Mutational analysis of a nanobody designed against ribosomal protein bS16

The nanobody covers a surface of small ribosomal subunit protein bS16 that consists mainly of β-strands, with adjoining loop and helix residues. The target comes from an unclassified Candidatus Omnitrophota bacterium. All structures and outcomes described here are computed predictions, and none comes from an experiment.

Target sequence: MMLKIQLQKVGKSIKRKHHFRIAVAEARRARDSKAVEHIGYYDPSRQLLKIDIEKYNEWIKKGAQPTTTVHSLFKRYKKQLTNKNSEGEK

Starting nanobody sequence: ELQLVESGGGLVQAGGSLTVSCAASGSTSGIEYMGWSRQAPGKERELVAEIARIGGAWYADTVKGRFTISRDNAKNTLYLQMNSLKPEDTAMYYCAAIVDSPRPGKLYTYWGQGTQVTVSG

Co-folded model of the target and the binder:
């Protein structure tokens, strides 16, 4: 069964603002897919992007497939951390 | 220190309704999401519903239309109203809070001890 890492919309947009959770989900059947883990969030209107890098990489090793959008967000987030000269990873 | 205490679980007949609650106390100001997960005997834990601090909810497909998550911000209490319950909903229900970490690349999740929901019939 294929696992995906995908954006999932939270709530309804009232002011054309979209808030997303980044989650690992089982893509077994469209109606019966199981949400496995919440590993980040993305809110473009607040310019917030945060991903738990260790969990993301662990799920990739287990065969999870990120959507194109999630993959792009991950690369952007990693670049943001490098550009800030951050020491947040351990 | 953030503490989560669930309550309201119990035994209910199939087709019935039940509300479970989760009271959050301590350092609650950093909570970005709160939600419910469940674990049935012999099965892995699954996410059921989440609500964001800014409002809005997400539901797993297996409960959409039957369960409603809500939050009382003044009381820092999370609710899950469960309607049209099925034996497959039998599980230990855990409250969780996702707190933004000042450490880049890291999220923290706090868990309660769980409350049992058993659906018979």
């Amino acid at each position: 069964m294929m696992l995906k890492i995908q954006l999932q919309k939270v709530g309804k947009s009232i002011k054309r603002k979209h808030h997303f959770r980044i989650a690992v989900a089982e893509a077994r059947r469209a109606r019966d897919s199981k949400a496995v883990e919440h590993i980040g969030y993305y809110d473009p209107s607040r310019q917030l992007l945060k991903i738990d890098i260790e969990k993301y990489n662990e799920w990739i090793k287990k065969g999870a497939q990120p959507t194109t959008t999630v993959h792009s967000l991950f690369k952007r987030y990693k670049k943001q951390l490098t550009n800030k000269n951050s020491e947040g990873e351990k | 220190e953030l503490q989560l205490v669930e309550s309201g679980g119990g035994l209910v007949q199939a087709g019935g309704s039940l509300t479970v609650s989760c009271a959050a106390s301590g350092s609650t100001s950093g909570i970005e999401y709160m939600g419910w997960s469940r674990q049935a005997p012999g099965k892995e834990r699954e996410l059921v519903a989440e609500i964001a601090r800014i409002g809005g909810a997400w539901y797993a497909d297996t409960v959409k239309g039957r369960f409603t998550i809500s939050r009382d911000n003044a009381k820092n209490t999370l609710y899950l109203q469960m309607n049209s319950l099925k034996p497959e909903d039998t599980a230990m229900y855990y409250c969780a809070a996702i707190v933004d970490s000042p450490r880049p690349g890291k999220l923290y999740t706090y868990w309660g001890q769980g409350t049992q929901v058993t659906v018979s019939g």

Residues are numbered sequentially along each chain, without an antibody numbering scheme. In the starting model, binder CDR1 and CDR2 lie against target H19, R21 and H38, framework residue L47 pairs its backbone with target A35, and CDR3 reaches from target H38 to K50, E54 and Y77. Each variant is compared with the parent sequence, the best design up to that point.

Y33F+I54S, when placed in the parent sequence, shifts predicted binding unfavorably. In the parent, binder Y33 hydrogen-bonds to target H19 and rests against H19, H38 and Y41, while binder I54 touches target H19 and R46. Removing the hydroxyl and shrinking the isoleucine may loosen the hold on H19, but the variant cannot be placed reliably enough to show this.

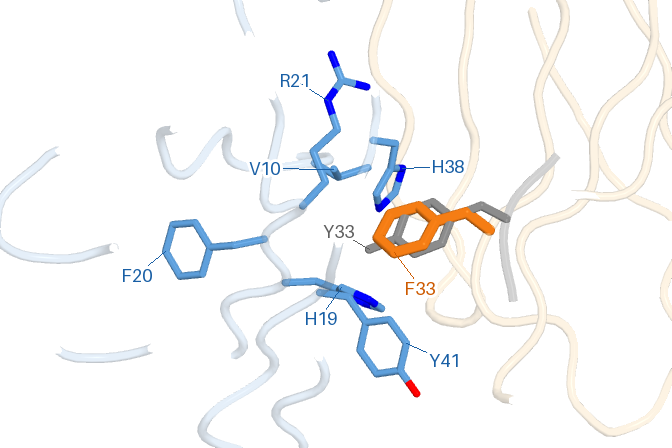
Y33F is shown near target H19, H38 and Y41, with the old side chain in gray, the new one in orange and target residues in blue. Dashes in these pictures mark polar contacts in a single prediction; a bond that most other predictions lack is treated as absent in the text.

Taken together, E50S+I54N+I98N appears to strongly disfavor binding in the model. Binder E50 forms a salt bridge with target R21 and a hydrogen bond to H38, and the two isoleucines cover target H19, R46 and H38. No dependable complex emerges for the variant. Its small polar side chains probably give up both charge pairing and nonpolar contact.

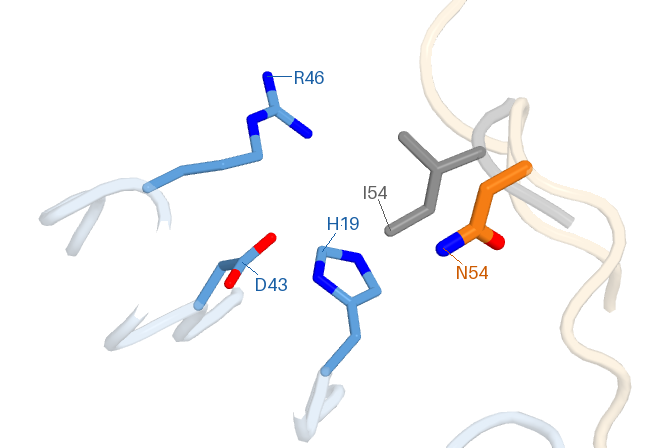
I54N is shown near target H19, D43 and R46, with the variant overlaid on the parent pose.

For G55L+I98Y+K106Y, the model expects binding to fall sharply. Binder G55 only grazes target V10, I98 leans on target H38, and K106 pairs its charge with target E54. Tyrosine cannot keep that salt bridge, and leucine may strain the loop at a glycine position, although the variant's own contacts are uncertain.

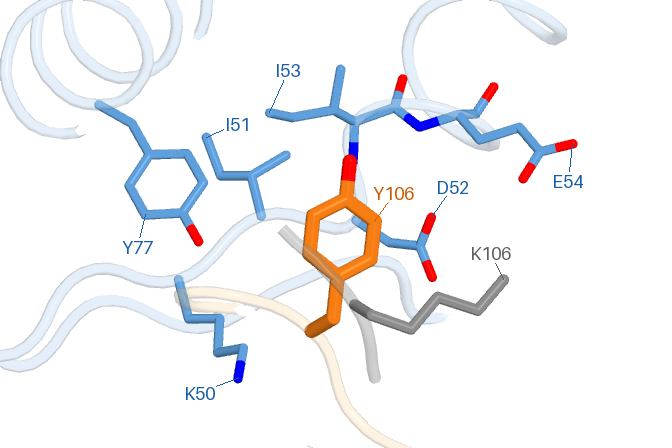
K106Y is shown near target K50, D52 and E54, superimposed on the parent pose.

Applied to the parent sequence, Y33F+L107Y strongly disfavors predicted binding. Binder L107 lies against target I39 and K50 and makes a backbone hydrogen bond to D52. The mutations put a larger ring there and remove the hydroxyl through which binder Y33 bonds to target H19. The variant has no well-defined placement, so the contacts leave the size of the loss unexplained.

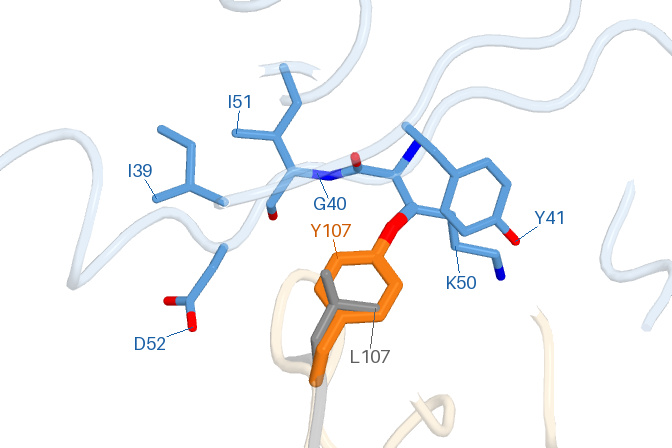
L107Y is shown beside target I39, Y41, K50 and D52.

I98W+S101G, when placed in the parent sequence, shifts predicted binding favorably. Binder W98 keeps the contact that isoleucine makes with target H38 and adds a hydrogen bond to its backbone, something an indole NH can do and an aliphatic side chain cannot. Binder G101 loses the backbone hydrogen bond of S101 to target K50. Elsewhere, binder Y33 gains contact with target V10 and binder E50 with target R21, while binder K106 loses its salt bridge and L107 its packing against target K50. The tryptophan is the likelier source of the gain, though the two mutations are not separated. This variant becomes the parent sequence.

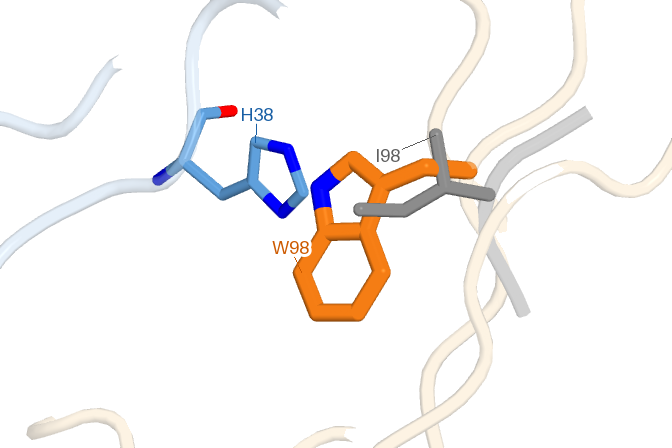
I98W is shown beside target H38.

As a pair, W58Q+R103N appears to strongly disfavor modelled binding. Binder W58 spreads over target Q8, R21 and A35, whereas R103 only brushes target K50 and E54. The variant's arrangement is unresolved, but a plausible cause is the loss of a broad ring, which suits packing against an arginine.

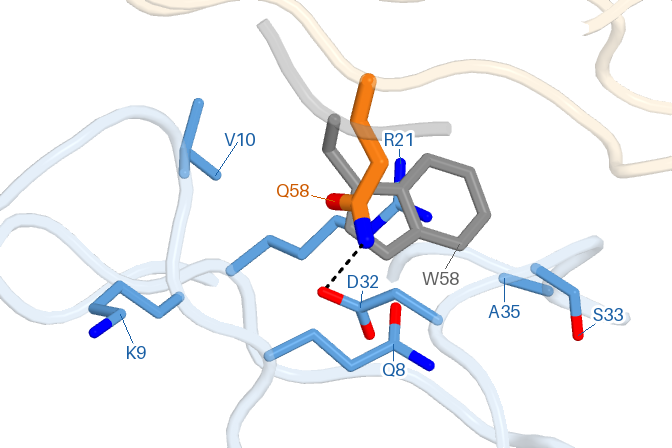
W58Q is shown with target Q8, R21 and A35.

For G56N+G105A, the model expects a steep fall in binding. Binder G56 sits at the edge of target V10 and G11, and the backbone of G105 hydrogen-bonds to target I53 and Y77. Glycine allows tight turns and close backbone approach, so even a methyl group could disturb these bonds. There is no reliable structure of the variant to confirm it.

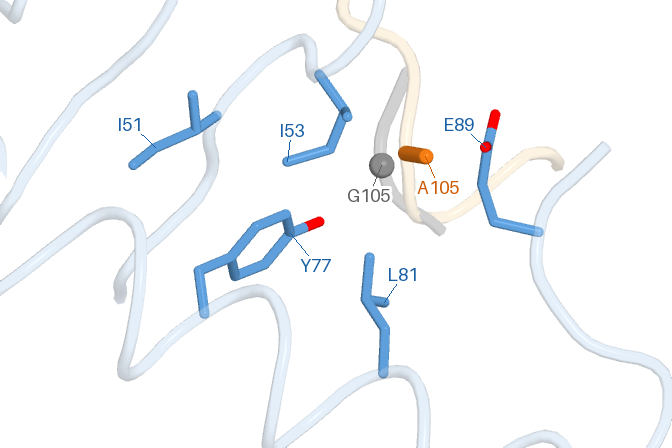
G105A is shown near target I53, Y77 and L81.

Applied to the parent sequence, E32Q+E50W+K106Q is predicted to disfavor binding heavily. Binder E32 and E50 form salt bridges with target R46 and R21, respectively, and K106 bonds to target K50 through its backbone. The variant does not settle into a clear position. Removing both acids probably spoils the match to this basic surface, and tryptophan may also crowd target R21 and H38.

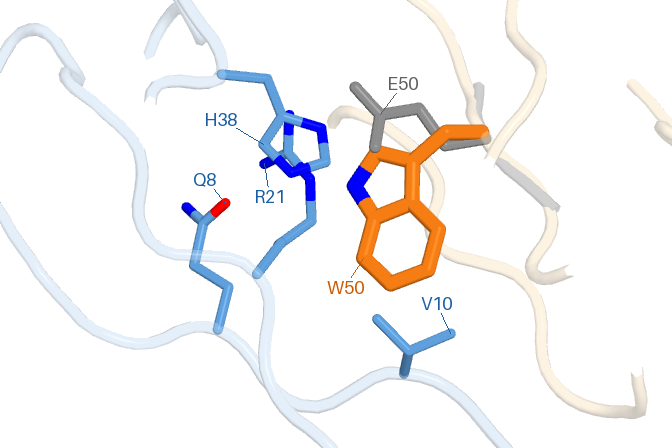
E50W is shown near target R21 and H38, with the variant laid over the parent pose.

Y33H+R103E, when placed in the parent sequence, shifts predicted binding far downward. Binder Y33 now touches target V10, H19, R21, H38 and Y41, a patch that the smaller, more polar histidine may fill poorly. R103E also reverses a charge near target K50 and E54. The new contacts are too uncertain to tell these effects apart.

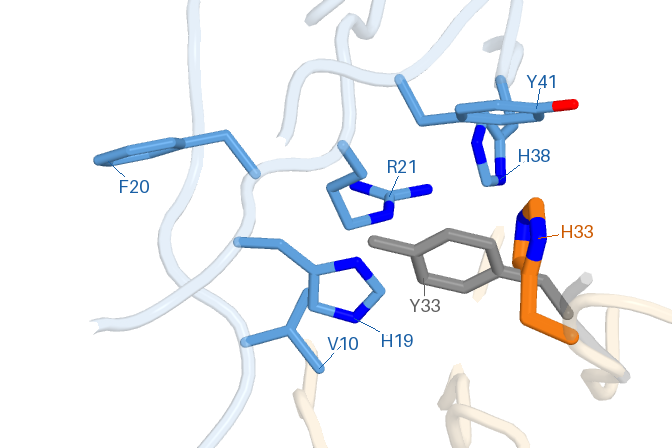
Y33H is shown among target V10, H19, R21, H38 and Y41, overlaid on the parent pose.

Taken together, I54S+W98I appears to disfavor computed binding by a wide margin. Binder S54 retains only a glancing contact with target H19, where isoleucine packs against both H19 and R46. Binder I98 still touches target H38 but lacks the hydrogen bond to its backbone. Binder L107 regains contact with target K50, apparently too little to compensate. The result is consistent with a role for both I54 and W98 without isolating either.

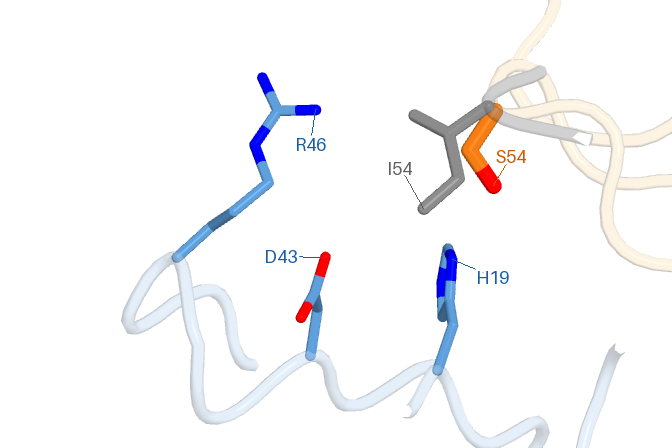
I54S is shown with target H19, D43 and R46.

For Y33F+R53P+R103G, the model expects binding to drop markedly. Binder R53 lies close to target R46, so removing its charge might ease a repulsion. However, proline constrains the CDR2 backbone, glycine may loosen CDR3, and phenylalanine cannot make the hydroxyl bond to target H19. Any of these could outweigh that relief, and the variant yields no trustworthy complex.

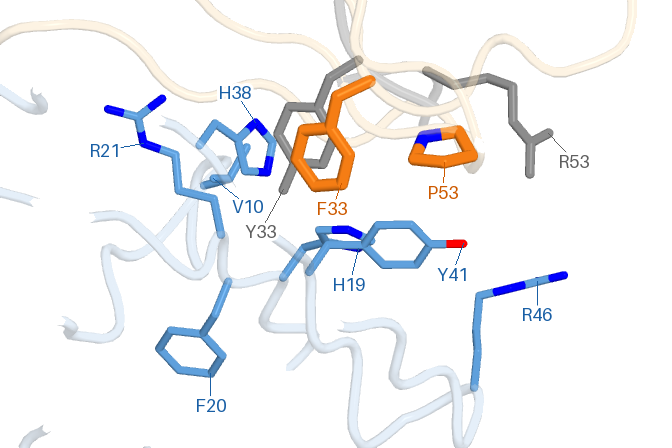
Y33F and R53P are shown near target H19, H38, Y41 and R46.

Applied to the parent sequence, E32T+G55Q+W58Q strongly disfavors predicted binding. Binder E32 touches target Y41 and pairs with R46, G55 skims target V10 and H19, and W58 covers target Q8, R21 and A35. The variant's interface is undetermined. A second large loss involving W58Q suggests that the indole matters, although other mutations accompany it both times.

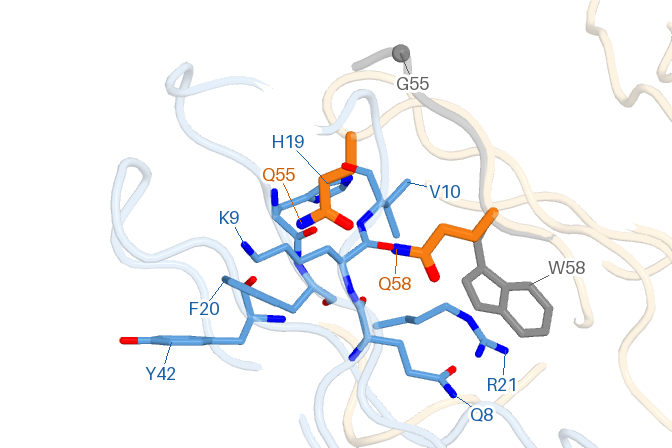
W58Q and G55Q are shown near target Q8, V10, H19 and R21, superimposed on the parent pose.

E32A+Y33F+L107F, when placed in the parent sequence, produces a large unfavorable shift in predicted binding. All three binder positions touch target Y41 in the parent. The mutations remove the acid that pairs with target R46 and the hydroxyl that bonds to target H19, and the new ring at 107 seems not to make up for them. Where that ring would sit is unclear.

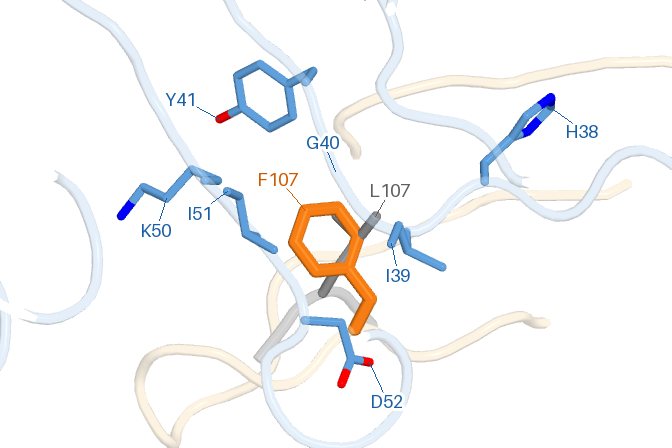
L107F is shown beside target H38, I39, Y41 and D52.

As a set, I54G+P104V+L107F appears to strongly disfavor binding in the model. Glycine deletes the binder side chain that rests on target H19 and R46. Binder P104 is only lightly in touch with target K50, Y77 and L81, but its ring may help shape CDR3. Without a dependable placement of the variant, lost packing and a changed loop both remain possible causes.

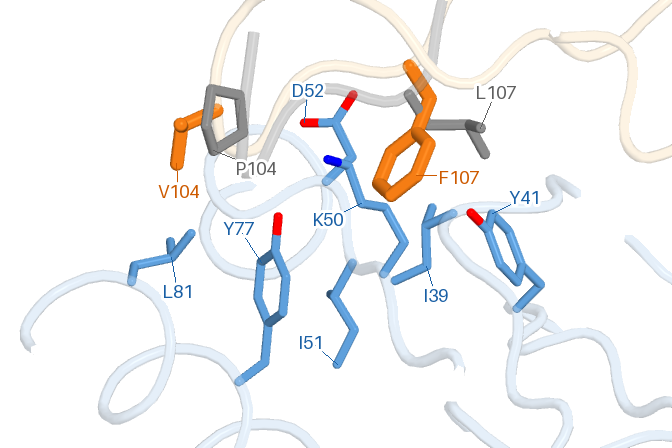
L107F and P104V are shown near target I39, Y41, K50, Y77 and L81.

For Y33F+L107Y+Y108D, the model expects binding to rise. Where binder L107 packs against target I39 and Y41, Y107 extends across H38, I39, G40, Y41, K50 and D52, keeps the backbone hydrogen bond to D52 and adds a hydrogen bond to H38. Binder F33 lets go of target H19 but stays against V10, R21, H38 and Y41, and binder D100 gains packing against target Y41. Binder Y108 has no steady target contact, and its replacement lies near the like-charged target D52, so the contacts offer no reason for D108 to help.

The broader fit of Y107 is the most visible gain, yet Y33F+L107Y fares far worse in the starting design. Its benefit therefore seems to depend on Y108D, on the inherited I98W+S101G, or on both. This variant becomes the parent sequence.

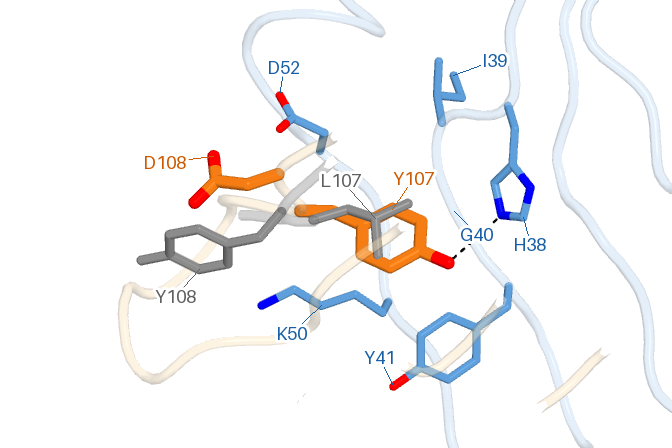
L107Y and Y108D are shown with target H38, I39, G40, Y41, K50 and D52.

Applied to the parent sequence, G55R+W58Y+R103N is predicted to disfavor binding strongly. In this parent, binder G55 and R103 make backbone hydrogen bonds to target H19 and K50, respectively, and W58 still covers target Q8, R21 and A35. Tyrosine offers a smaller ring, and arginine brings bulk and positive charge toward a basic surface. Both explanations are tentative because the variant cannot be positioned with confidence.

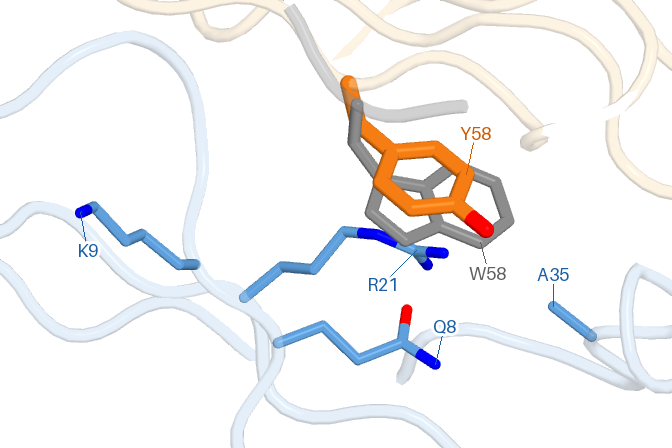
W58Y is shown with target Q8, K9, R21 and A35.

The best design overall carries Y33F+I98W+S101G+L107Y+Y108D. Its predicted binding is far better than that of the starting nanobody, and its interface is modelled with moderate confidence.

Final nanobody sequence: ELQLVESGGGLVQAGGSLTVSCAASGSTSGIEFMGWSRQAPGKERELVAEIARIGGAWYADTVKGRFTISRDNAKNTLYLQMNSLKPEDTAMYYCAAWVDGPRPGKYDTYWGQGTQVTVSG

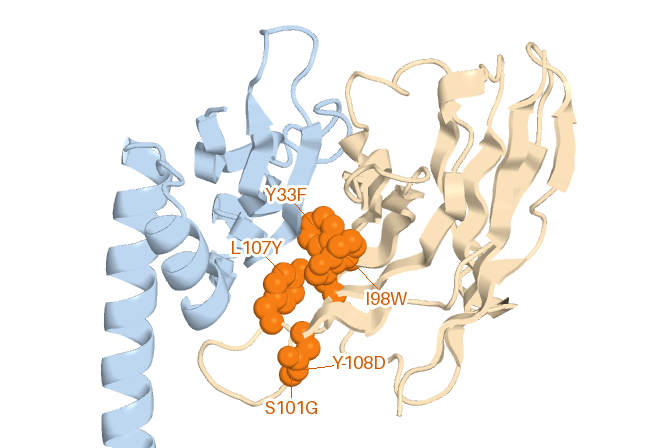
The final complex is shown with the target in pale blue, the binder in pale orange and the side chains that differ from the start as orange spheres.

The predictions favor a binder that surrounds target H38 and its strand with aromatic side chains, some able to hydrogen-bond. In the best design these are binder W98, Y107 and F33, with the last two accepted only alongside W98, G101 and D108. The favored designs also keep a broad ring at binder position 58 against target Q8, R21 and A35, and a branched nonpolar side chain at 54 against target H19 and R46. Acids at binder positions 32, 50 and 100 face target R46, R21 and K50, respectively, and backbone hydrogen bonds from binder L47, A57 and G105 line the site.

The predictions disfavor combinations that strip the acids at binder positions 32 and 50, shrink I54 or W58, or replace the loop glycines at 55, 56 and 105. Because every variant changes several residues, these preferences are inferred from combinations, and a mutation disfavored in one parent sequence can be part of a favored variant in another.